A tryptophan on a loop stands out at this binding site, among a mix of prolines, leucines and arginines. The site belongs to a DUF1045 domain-containing protein from Vogesella, and the binder is an 89-residue minibinder.

Target sequence: MRYAVYYAPAPRSALWRAGSEWLGWDAARGVTLLPPALPGGLLARLAPLTRRAAHYGWHATLKAPFRLADGVDEATLLQQVAALATTCTPFSLPLHIGTLRDATVLRVAGDTAAIDALAERCVRQLLPLGAPAPDRPGLSPREVELHAAWGYPYVLDQFCFHLTLAQRSREPALQAAIERAAITHFDRVLQADVAALSVFVETRPDEPMRLLAECGFDGSLTRHLR

Starting binder sequence: DDDEFDDEDLEYAIEILELLVSSGGGSGSGGGVLTPAQQKALRKISKKDPANSWFWRKLAKRLRNLSPEARREALEELKELLRERRRKR

Predicted structure:
Amino acid sequence: MRYAVYYAPAPRSALWRAGSEWLGWDAARGVTLLPPALPGGLLARLAPLTRRAAHYGWHATLKAPFRLADGVDEATLLQQVAALATTCTPFSLPLHIGTLRDATVLRVAGDTAAIDALAERCVRQLLPLGAPAPDRPGLSPREVELHAAWGYPYVLDQFCFHLTLAQRSREPALQAAIERAAITHFDRVLQADVAALSVFVETRPDEPMRLLAECGFDGSLTRHLR
Amino acid sequence: DDDEFDDEDLEYAIEILELLVSSGGGSGSGGGVLTPAQQKALRKISKKDPANSWFWRKLAKRLRNLSPEARREALEELKELLRERRRKR
């Protein structure tokens, strides 16, 4: 069983609906969604590229999936995330379609200082709640150092806020078609309103992650599971 | 695997589409019962990729919403994509 701390758009927001439709999975409701309107044939070529992203649900990582440390239960996790959330001030991030490493993503258009600081606080303050992470191959020296210290390589100065749409295609024409479809699909919803920390749970490794709770910066706690 | 899209994912998608294109068992069946061909495909995929069987079931549901013509076109495009990737290796 693993938990994660994510930015996730509010489940009733247009950005949550658009991203969940793109992935074909609504992690808040636990349901498969109908495909978005796509140019003919593109769904069949796009959908396999969404497999990894769909497992986690529509999100941007703030603290990557972890097992709870010995003596830490779900109630303690939620209390600590809620306490962190009440120290945060809401902000908005304009987004655009782009790429990051081997993925097609939504990423920040403009200043990232506020979200970089939030992600750092999540990683630093919540570190004691997680068990040691397993080793990861193929990392740079800096990434190895960060993984050893924080349980994940893409933190701190390696952190880049993004919501993953699909694995990047190595076929240029398909990649261009996917990017054009994403521009149309996310039209007028390319803003992240950051006002909560969302806790996701992976009950079993062969099941997709689910939205467990939203910890609002206003002190609210909304449970979605159970 | 290091998060690269691989031929196994394409092969699973092709297998699902082939069964949807060739299957007449979806017509008139009530209550969400899978056709024998769909059940066989899902069992085979579950044995080969147990961690992602939920995703392949999800994809099958989404692909059934395509018209029969659109499913045949998608199948041919995926087969061509797999042939191109194998030529480049």

Every structure and every change in binding described here comes from computation, with nothing measured at the bench. Each design mutates the current lead, the best binder so far, and is compared with it. The first lead is the starting binder, which cannot be placed on the target with confidence.

## Design 1: N52Q and K88G

Q: What happens with N52Q in a binder loop and K88G in helix 4?

A: The predicted effect is negative, and the starting binder remains the current lead. Neither version has a reliable position on the target, so contacts cannot explain the result or separate the two mutations.

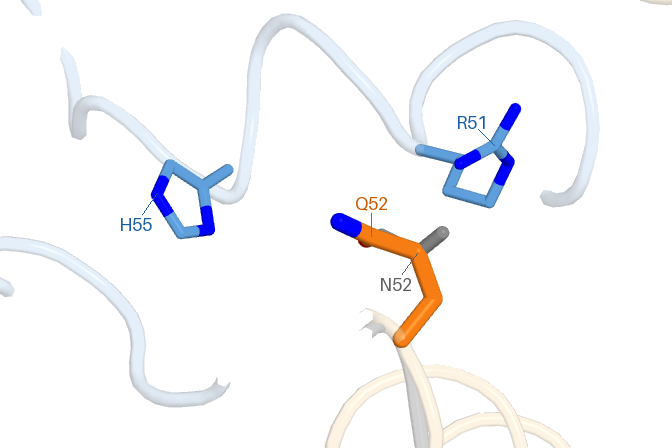
Binder mutation N52Q near target R51 and H55, with the old side chain in gray, the new one in orange and target residues in blue. Throughout, dashed lines are the polar contacts of just the one model drawn; a bond that most other predictions lack is treated as absent in the text.

## Design 2: N65H

Q: How does the binder fare with N65H in helix 3?

A: Predicted affinity is much higher, and N65H is carried forward. The binder now has a credible pose, with H65 resting against L34 and P35 in a target loop. Histidine's flat ring plausibly offers these nonpolar side chains a broader surface than asparagine's small amide can.

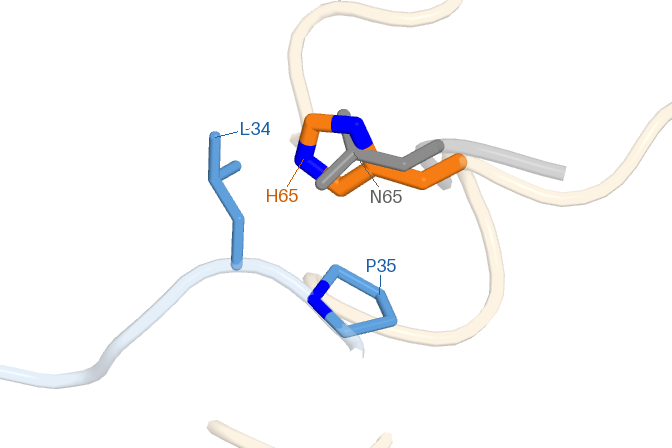
Binder mutation N65H beside target L34 and P35.

## Design 3: L78F and R85Y

Q: What do two aromatic mutations in helix 4, L78F and R85Y, do?

A: The pair is predicted to be very damaging and is dropped. In the current lead, binder L78 lies against target R45, while binder R85 sits near the like charge of target R170. Removing that repulsion looks attractive on paper, yet the variant can no longer be placed reliably. One or both rings may fit poorly on this helix.

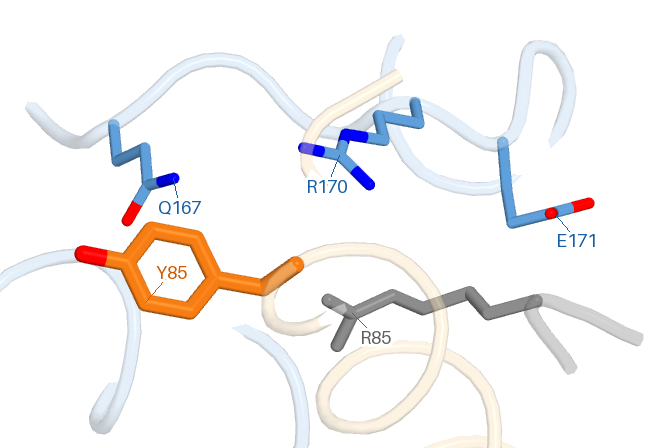
Binder mutation R85Y, laid onto the earlier design's pose, with target Q167, R170 and E171.

## Design 4: L81Y

Q: What about a single aromatic mutation in the same helix, L81Y?

A: This is computed to be strongly unfavorable, so leucine stays. Binder L81 contacts target E171 in the current lead, and with tyrosine the whole pose becomes uncertain. A longer, rigid ring may not fit the space that leucine occupies.

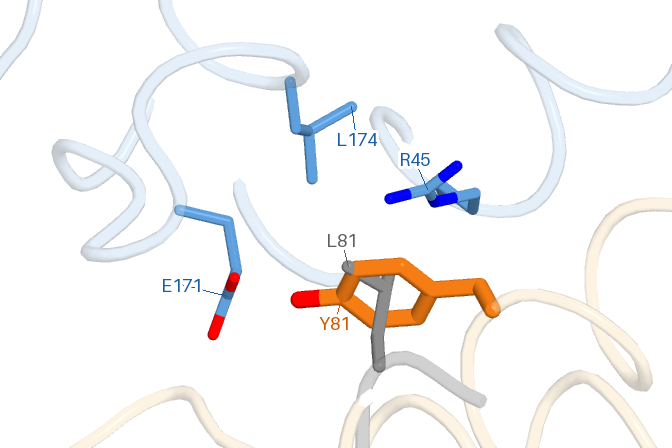
Binder mutation L81Y with target R45, E171 and L174.

## Design 5: D7L and K61F

Q: What follows when D7L in helix 1 and K61F in helix 3 swap charges for hydrophobic groups?

A: The predicted effect is large and positive, and both mutations join the current lead. Binder D7 only grazes target R170, and L7 has no lasting partner. Binder K61 has none either, but F61 lies along target T32, L33 and L34.

The pose also shifts. Binder F55 gains packing with target A47 and P48, and binder K58 hydrogen-bonds to the backbone of target L23. Meanwhile, binder E4 loses a backbone hydrogen bond with target R52, and binder F5 and D9 stop packing against target Q167 and R51, respectively. Hydrophobic coverage of the target loop is a tempting explanation, but neither mutation is tested alone.

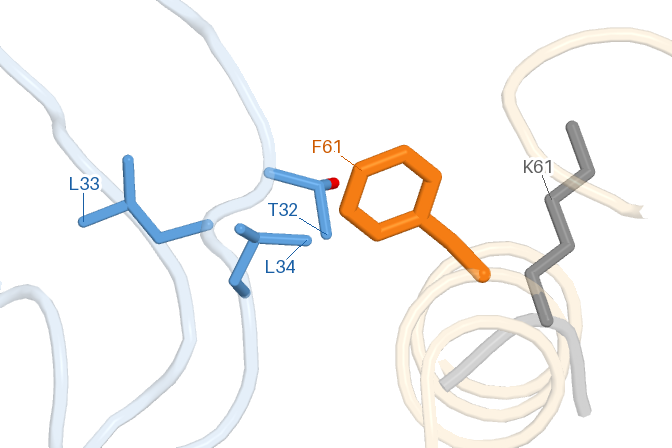
Binder mutation K61F with target T32, L33 and L34.

## Design 6: A13E

Q: How does adding a negative charge to helix 1 with A13E play out?

A: Predicted affinity is lower, and alanine is retained. Neither side chain makes sustained contact with the target, but the pose moves and binder F61 loses touch with target L33. The effect seems indirect, perhaps because the larger, charged glutamate disturbs how the binder's helices sit together.

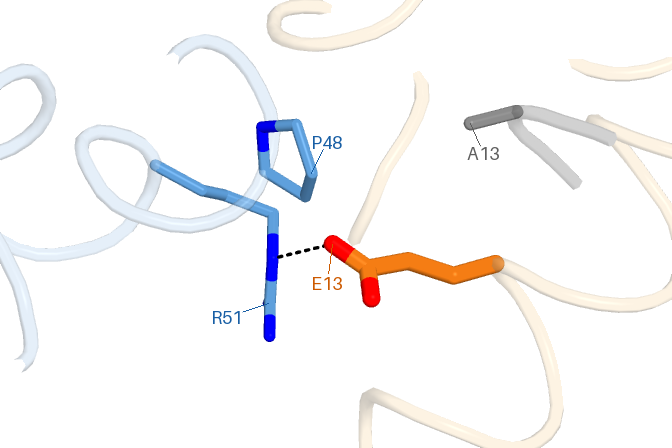
Binder mutation A13E, with the old binder laid onto the new pose, near target P48 and R51.

## Design 7: F5L and A13E

Q: And if A13E comes with F5L in the binder's N-terminal loop?

A: The combination is computed to be unfavorable, leaving the current lead in place. Binder F5 rests on target P48, whereas L5 lies against target R51 and makes a backbone hydrogen bond with target Q167. Binder E13 still finds no stable partner. The pose shifts again, separating binder F61 from target L33 and removing the packing of binder R62 on target G24. Since A13E is unfavorable alone, it could account for this result.

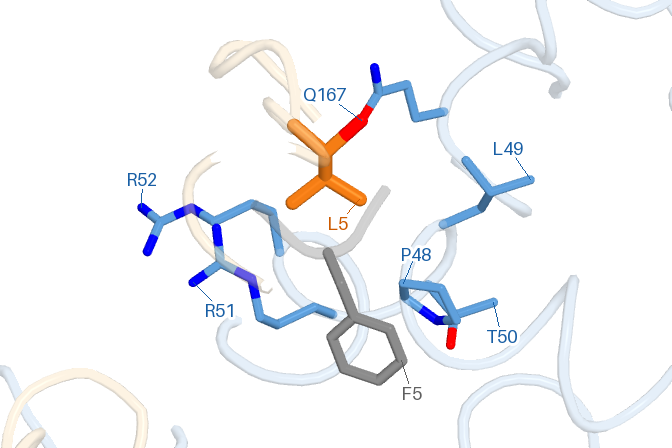
Binder mutation F5L, with the old binder laid onto the new pose, among target residues including P48, R51 and Q167.

## Design 8: D9Q

Q: What is the effect of removing a negative charge from helix 1 with D9Q?

A: It is predicted to be advantageous, and this design becomes the current lead. Binder D9 forms a salt bridge with target R51, while Q9 only brushes that arginine, so the contacts do not explain the gain. In general, a salt bridge can be worth less than it appears, because both charges must shed some water to pair up.

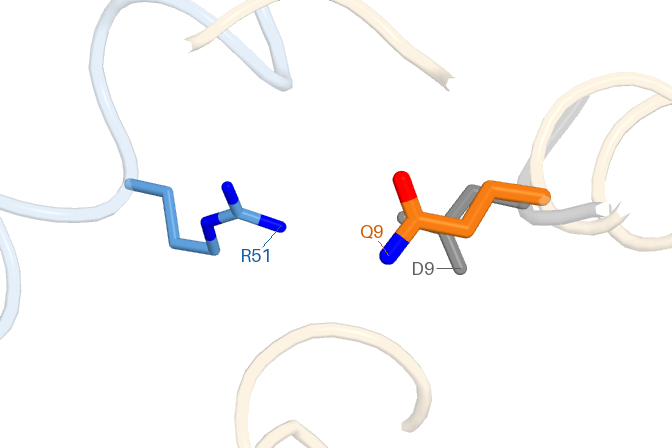
Binder mutation D9Q beside target R51.

## Design 9: E73I and A74S

Q: How does helix 4 respond to the neighboring mutations E73I and A74S?

A: The pair is predicted to be tolerated, with no clear gain, and is not kept. Binder E73 and A74 both sit against target G40, and E73 hydrogen-bonds to its backbone. Their replacements make only glancing contact, I73 with target G40 and G41, and S74 with target G41 and A44.

Binder E77 also loses packing with target G41 and R45, and binder R62 loses its hydrogen bond to target L34. New contacts from binder D3 to target L49, R51 and R52 may offset these losses.

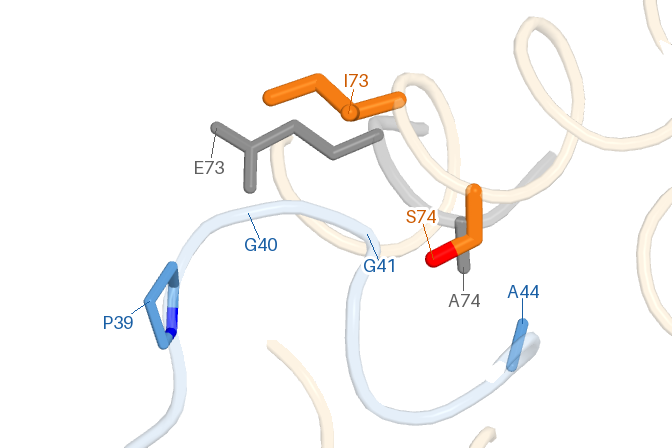
Binder mutations E73I and A74S with target P39, G40, G41 and A44.

## Design 10: I16M

Q: What does I16M in helix 1 change?

A: Predicted affinity is about the same, and the current lead stands. Neither residue engages the target consistently, and one hydrophobic side chain probably substitutes for the other within the binder. Binder D1, D2 and D3 pick up contacts with target Q167, R170 and R52, respectively, without a net benefit.

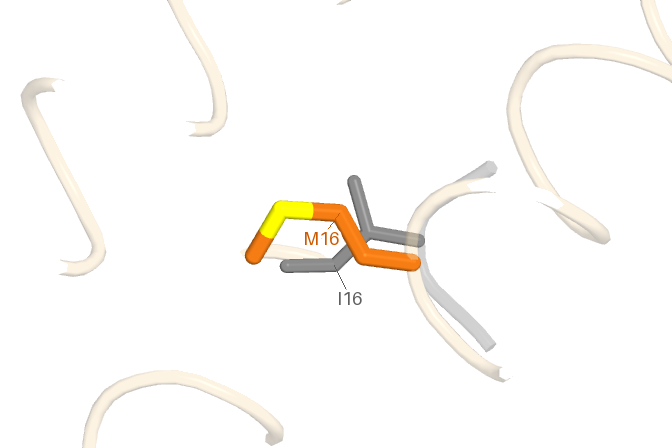
Binder mutation I16M, with no target residue near enough to be drawn.

## Design 11: F55A

Q: What happens when F55A trims a helix 3 side chain to a methyl group?

A: Predicted affinity is far lower, so phenylalanine stays. Binder F55 spans target A47, P48 and R51, while alanine reaches only R51. Binder N52 gains a hydrogen bond to that arginine, but other links go: the salt bridge from binder E4 to target R45, the hydrogen bond from binder R62 to target L34, and the packing of binder L66 against target P35. The ring appears both to cover a nonpolar patch on the target helix and to steady the wider interface.

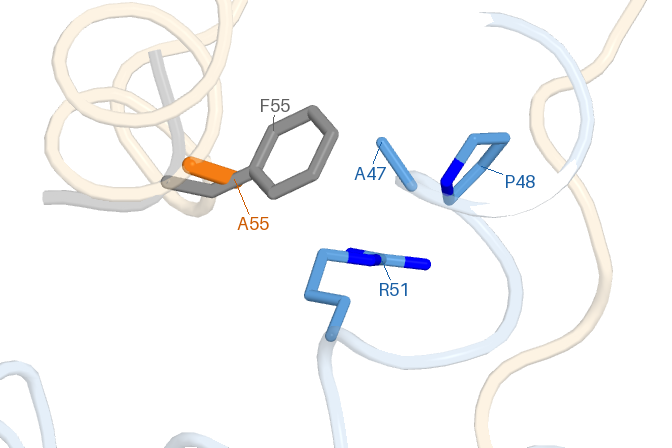
Binder mutation F55A with target A47, P48 and R51.

## Design 12: K58R

Q: How does exchanging one positive residue for another, K58R in helix 3, turn out?

A: The exchange is computed to be neutral, and lysine is retained. Both side chains hydrogen-bond to the backbone of target L23 and contact target T32. Arginine gives up packing with target G24, while binder D3 gains contact with target L49. A long side chain that donates a hydrogen bond seems sufficient here.

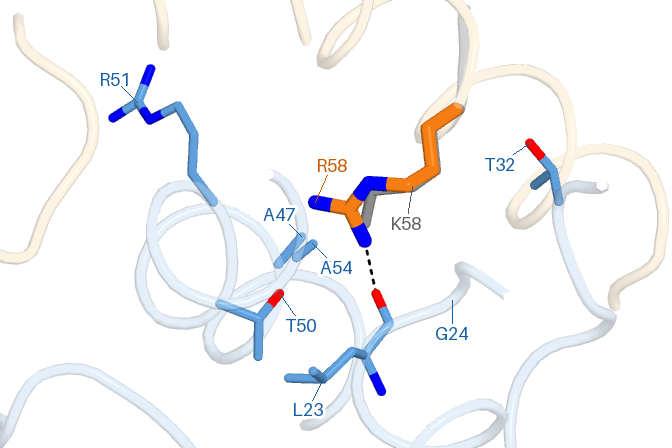
Binder mutation K58R among target residues including L23, G24 and T32.

## Design 13: F55D and R62L

Q: What comes of combining F55D and R62L in helix 3?

A: The predicted effect is strongly negative, and both are discarded. In the current lead, binder F55 covers target A47, P48 and R51. Binder R62 hydrogen-bonds to the backbones of target E21, L33 and L34 and lies against target G24 and P35. The variant has no dependable pose.

Aspartate puts a charge where a hydrophobic ring was, and leucine's side chain cannot donate hydrogen bonds. Either could be costly, but F55A shows that losing the ring can suffice, so the share due to R62L is unknown.

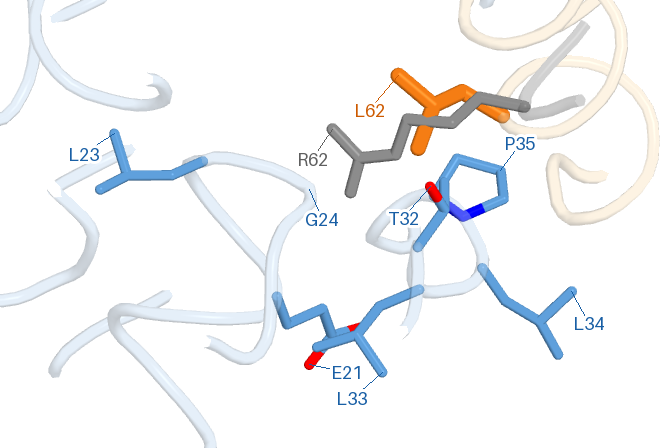
Binder mutation R62L, laid onto the earlier design's pose, with target residues including E21, L33, L34 and P35.

## Design 14: F61M

Q: What if F61M replaces a ring in helix 3 with a flexible chain?

A: Methionine is predicted to be tolerated, though it does not displace the current lead. Binder F61 contacts target T32, L33 and L34, whereas M61 just skims T32. Binder D2 gains a salt bridge with target R170, and binder D3 gains backbone hydrogen bonds with target R51 and Q167. These may compensate, or the ring's packing may matter less than it appears to.

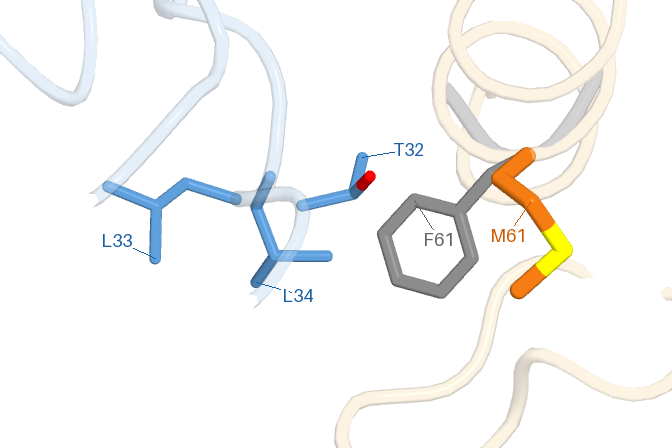
Binder mutation F61M with target T32, L33 and L34.

## Design 15: D2E and E73P

Q: How do D2E in the N-terminal loop and E73P in helix 4 fare together?

A: They are computed to be highly unfavorable, and neither is kept. Binder D2 has no regular partner, and E2 only grazes target Q167. Binder P73 loses the glutamate's hydrogen bond and packing with target G40 and scarcely reaches target G41. Binder A74 and E77 lose packing with those glycines, and binder R62 loses its bond to target L34, although it and binder L63 now meet target L43.

Isoleucine at position 73 is tolerated in design 9, so the lost hydrogen bond to G40 is an unlikely sole cause. Proline's tendency to distort helices is a better guess, though it is not tested without D2E.

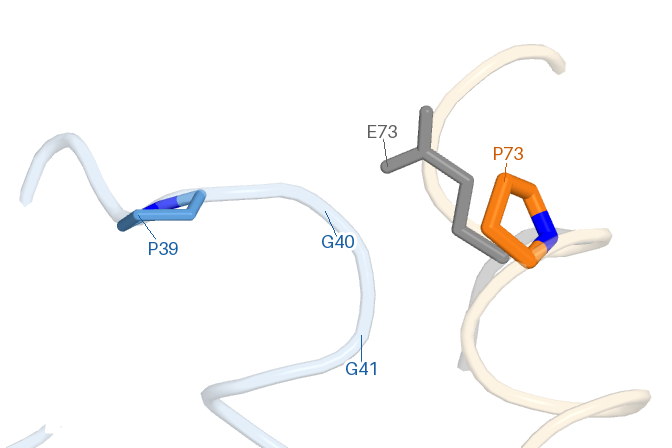
Binder mutation E73P with target P39, G40 and G41.

## Design 16: D3V

Q: What does D3V do in the N-terminal loop?

A: Predicted affinity hardly moves, and the current lead is unchanged. Binder D3 forms a salt bridge with target R52 and contacts target Q167, while valine settles against target L49. A hydrophobic contact apparently replaces a charged one at little cost.

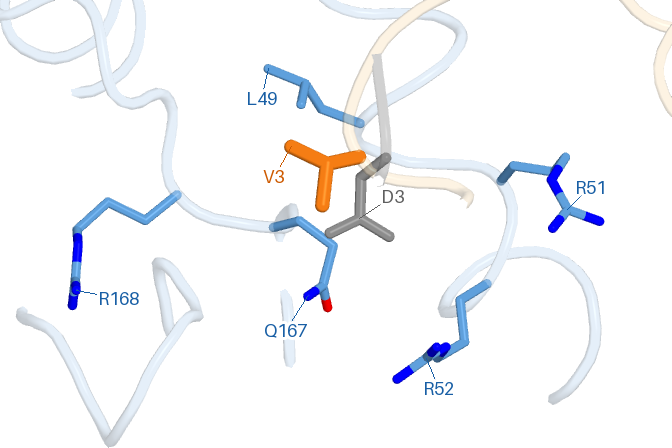
Binder mutation D3V among target residues including L49, R52 and Q167.

## Design 17: F5L

Q: What does F5L do on its own?

A: The predicted effect is neutral, and phenylalanine remains. Leucine keeps the contact with target P48. Binder D2 gains hydrogen bonds with target R51 and Q167, and binder D3 meets target L49, while binder E4 loses its salt bridge with target R45 and binder F55 leaves target A47. This supports A13E as the liability in design 7, although the binder now also carries D9Q.

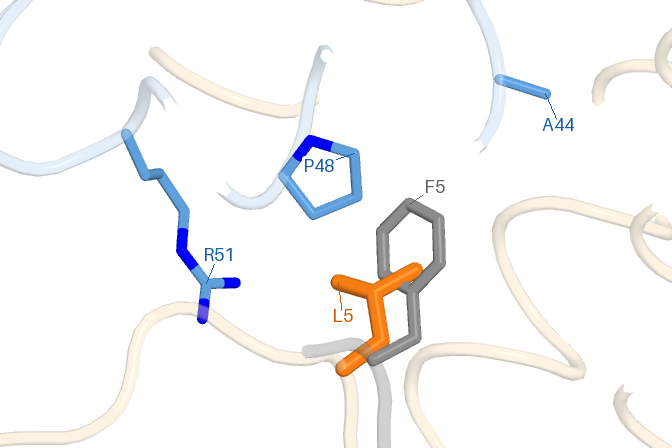
Binder mutation F5L with target A44, P48 and R51.

## The final design

The best binder overall is design 8, which carries D7L, D9Q, K61F and N65H. Its predicted affinity is much higher than that of the starting binder, and its interface is modelled with confidence.

Final binder sequence: DDDEFDLEQLEYAIEILELLVSSGGGSGSGGGVLTPAQQKALRKISKKDPANSWFWRKLAFRLRHLSPEARREALEELKELLRERRRKR

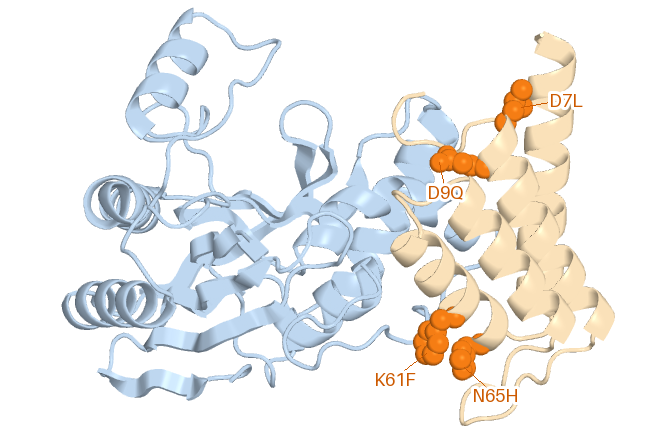
The whole final complex, with the target in pale blue, the binder in pale orange and side chains that differ from the start as orange spheres.

## What this target wants

The predictions favor an interface built around binder helix 3. Position 55 calls for a large hydrophobic group such as phenylalanine over target A47, P48 and R51. Histidine at 65, against target L34, gives the clearest predicted gain from a single mutation. Position 61 accepts phenylalanine or methionine, and position 58 can reach the target backbone with lysine or arginine. Binder R62 also donates hydrogen bonds to the target backbone, and binder W54 lies against target W25, A54 and P208, though neither is tested alone.

Binder helix 4 adds support along target G40 to R45, with leucines at 78 and 81 and a salt bridge from binder E77 to target R45. The acidic N-terminal loop meets target arginines but accepts hydrophobic swaps at 3 and 5. Charge pairing is not always preferred, since neutral glutamine is favored over aspartate at binder position 9.

The predictions argue against shrinking binder F55, placing tyrosine at 81 or putting glutamate at 13. On the weaker evidence of paired mutations, they also discourage aspartate at 55, leucine at 62, proline at 73 and aromatic rings at 78 and 85.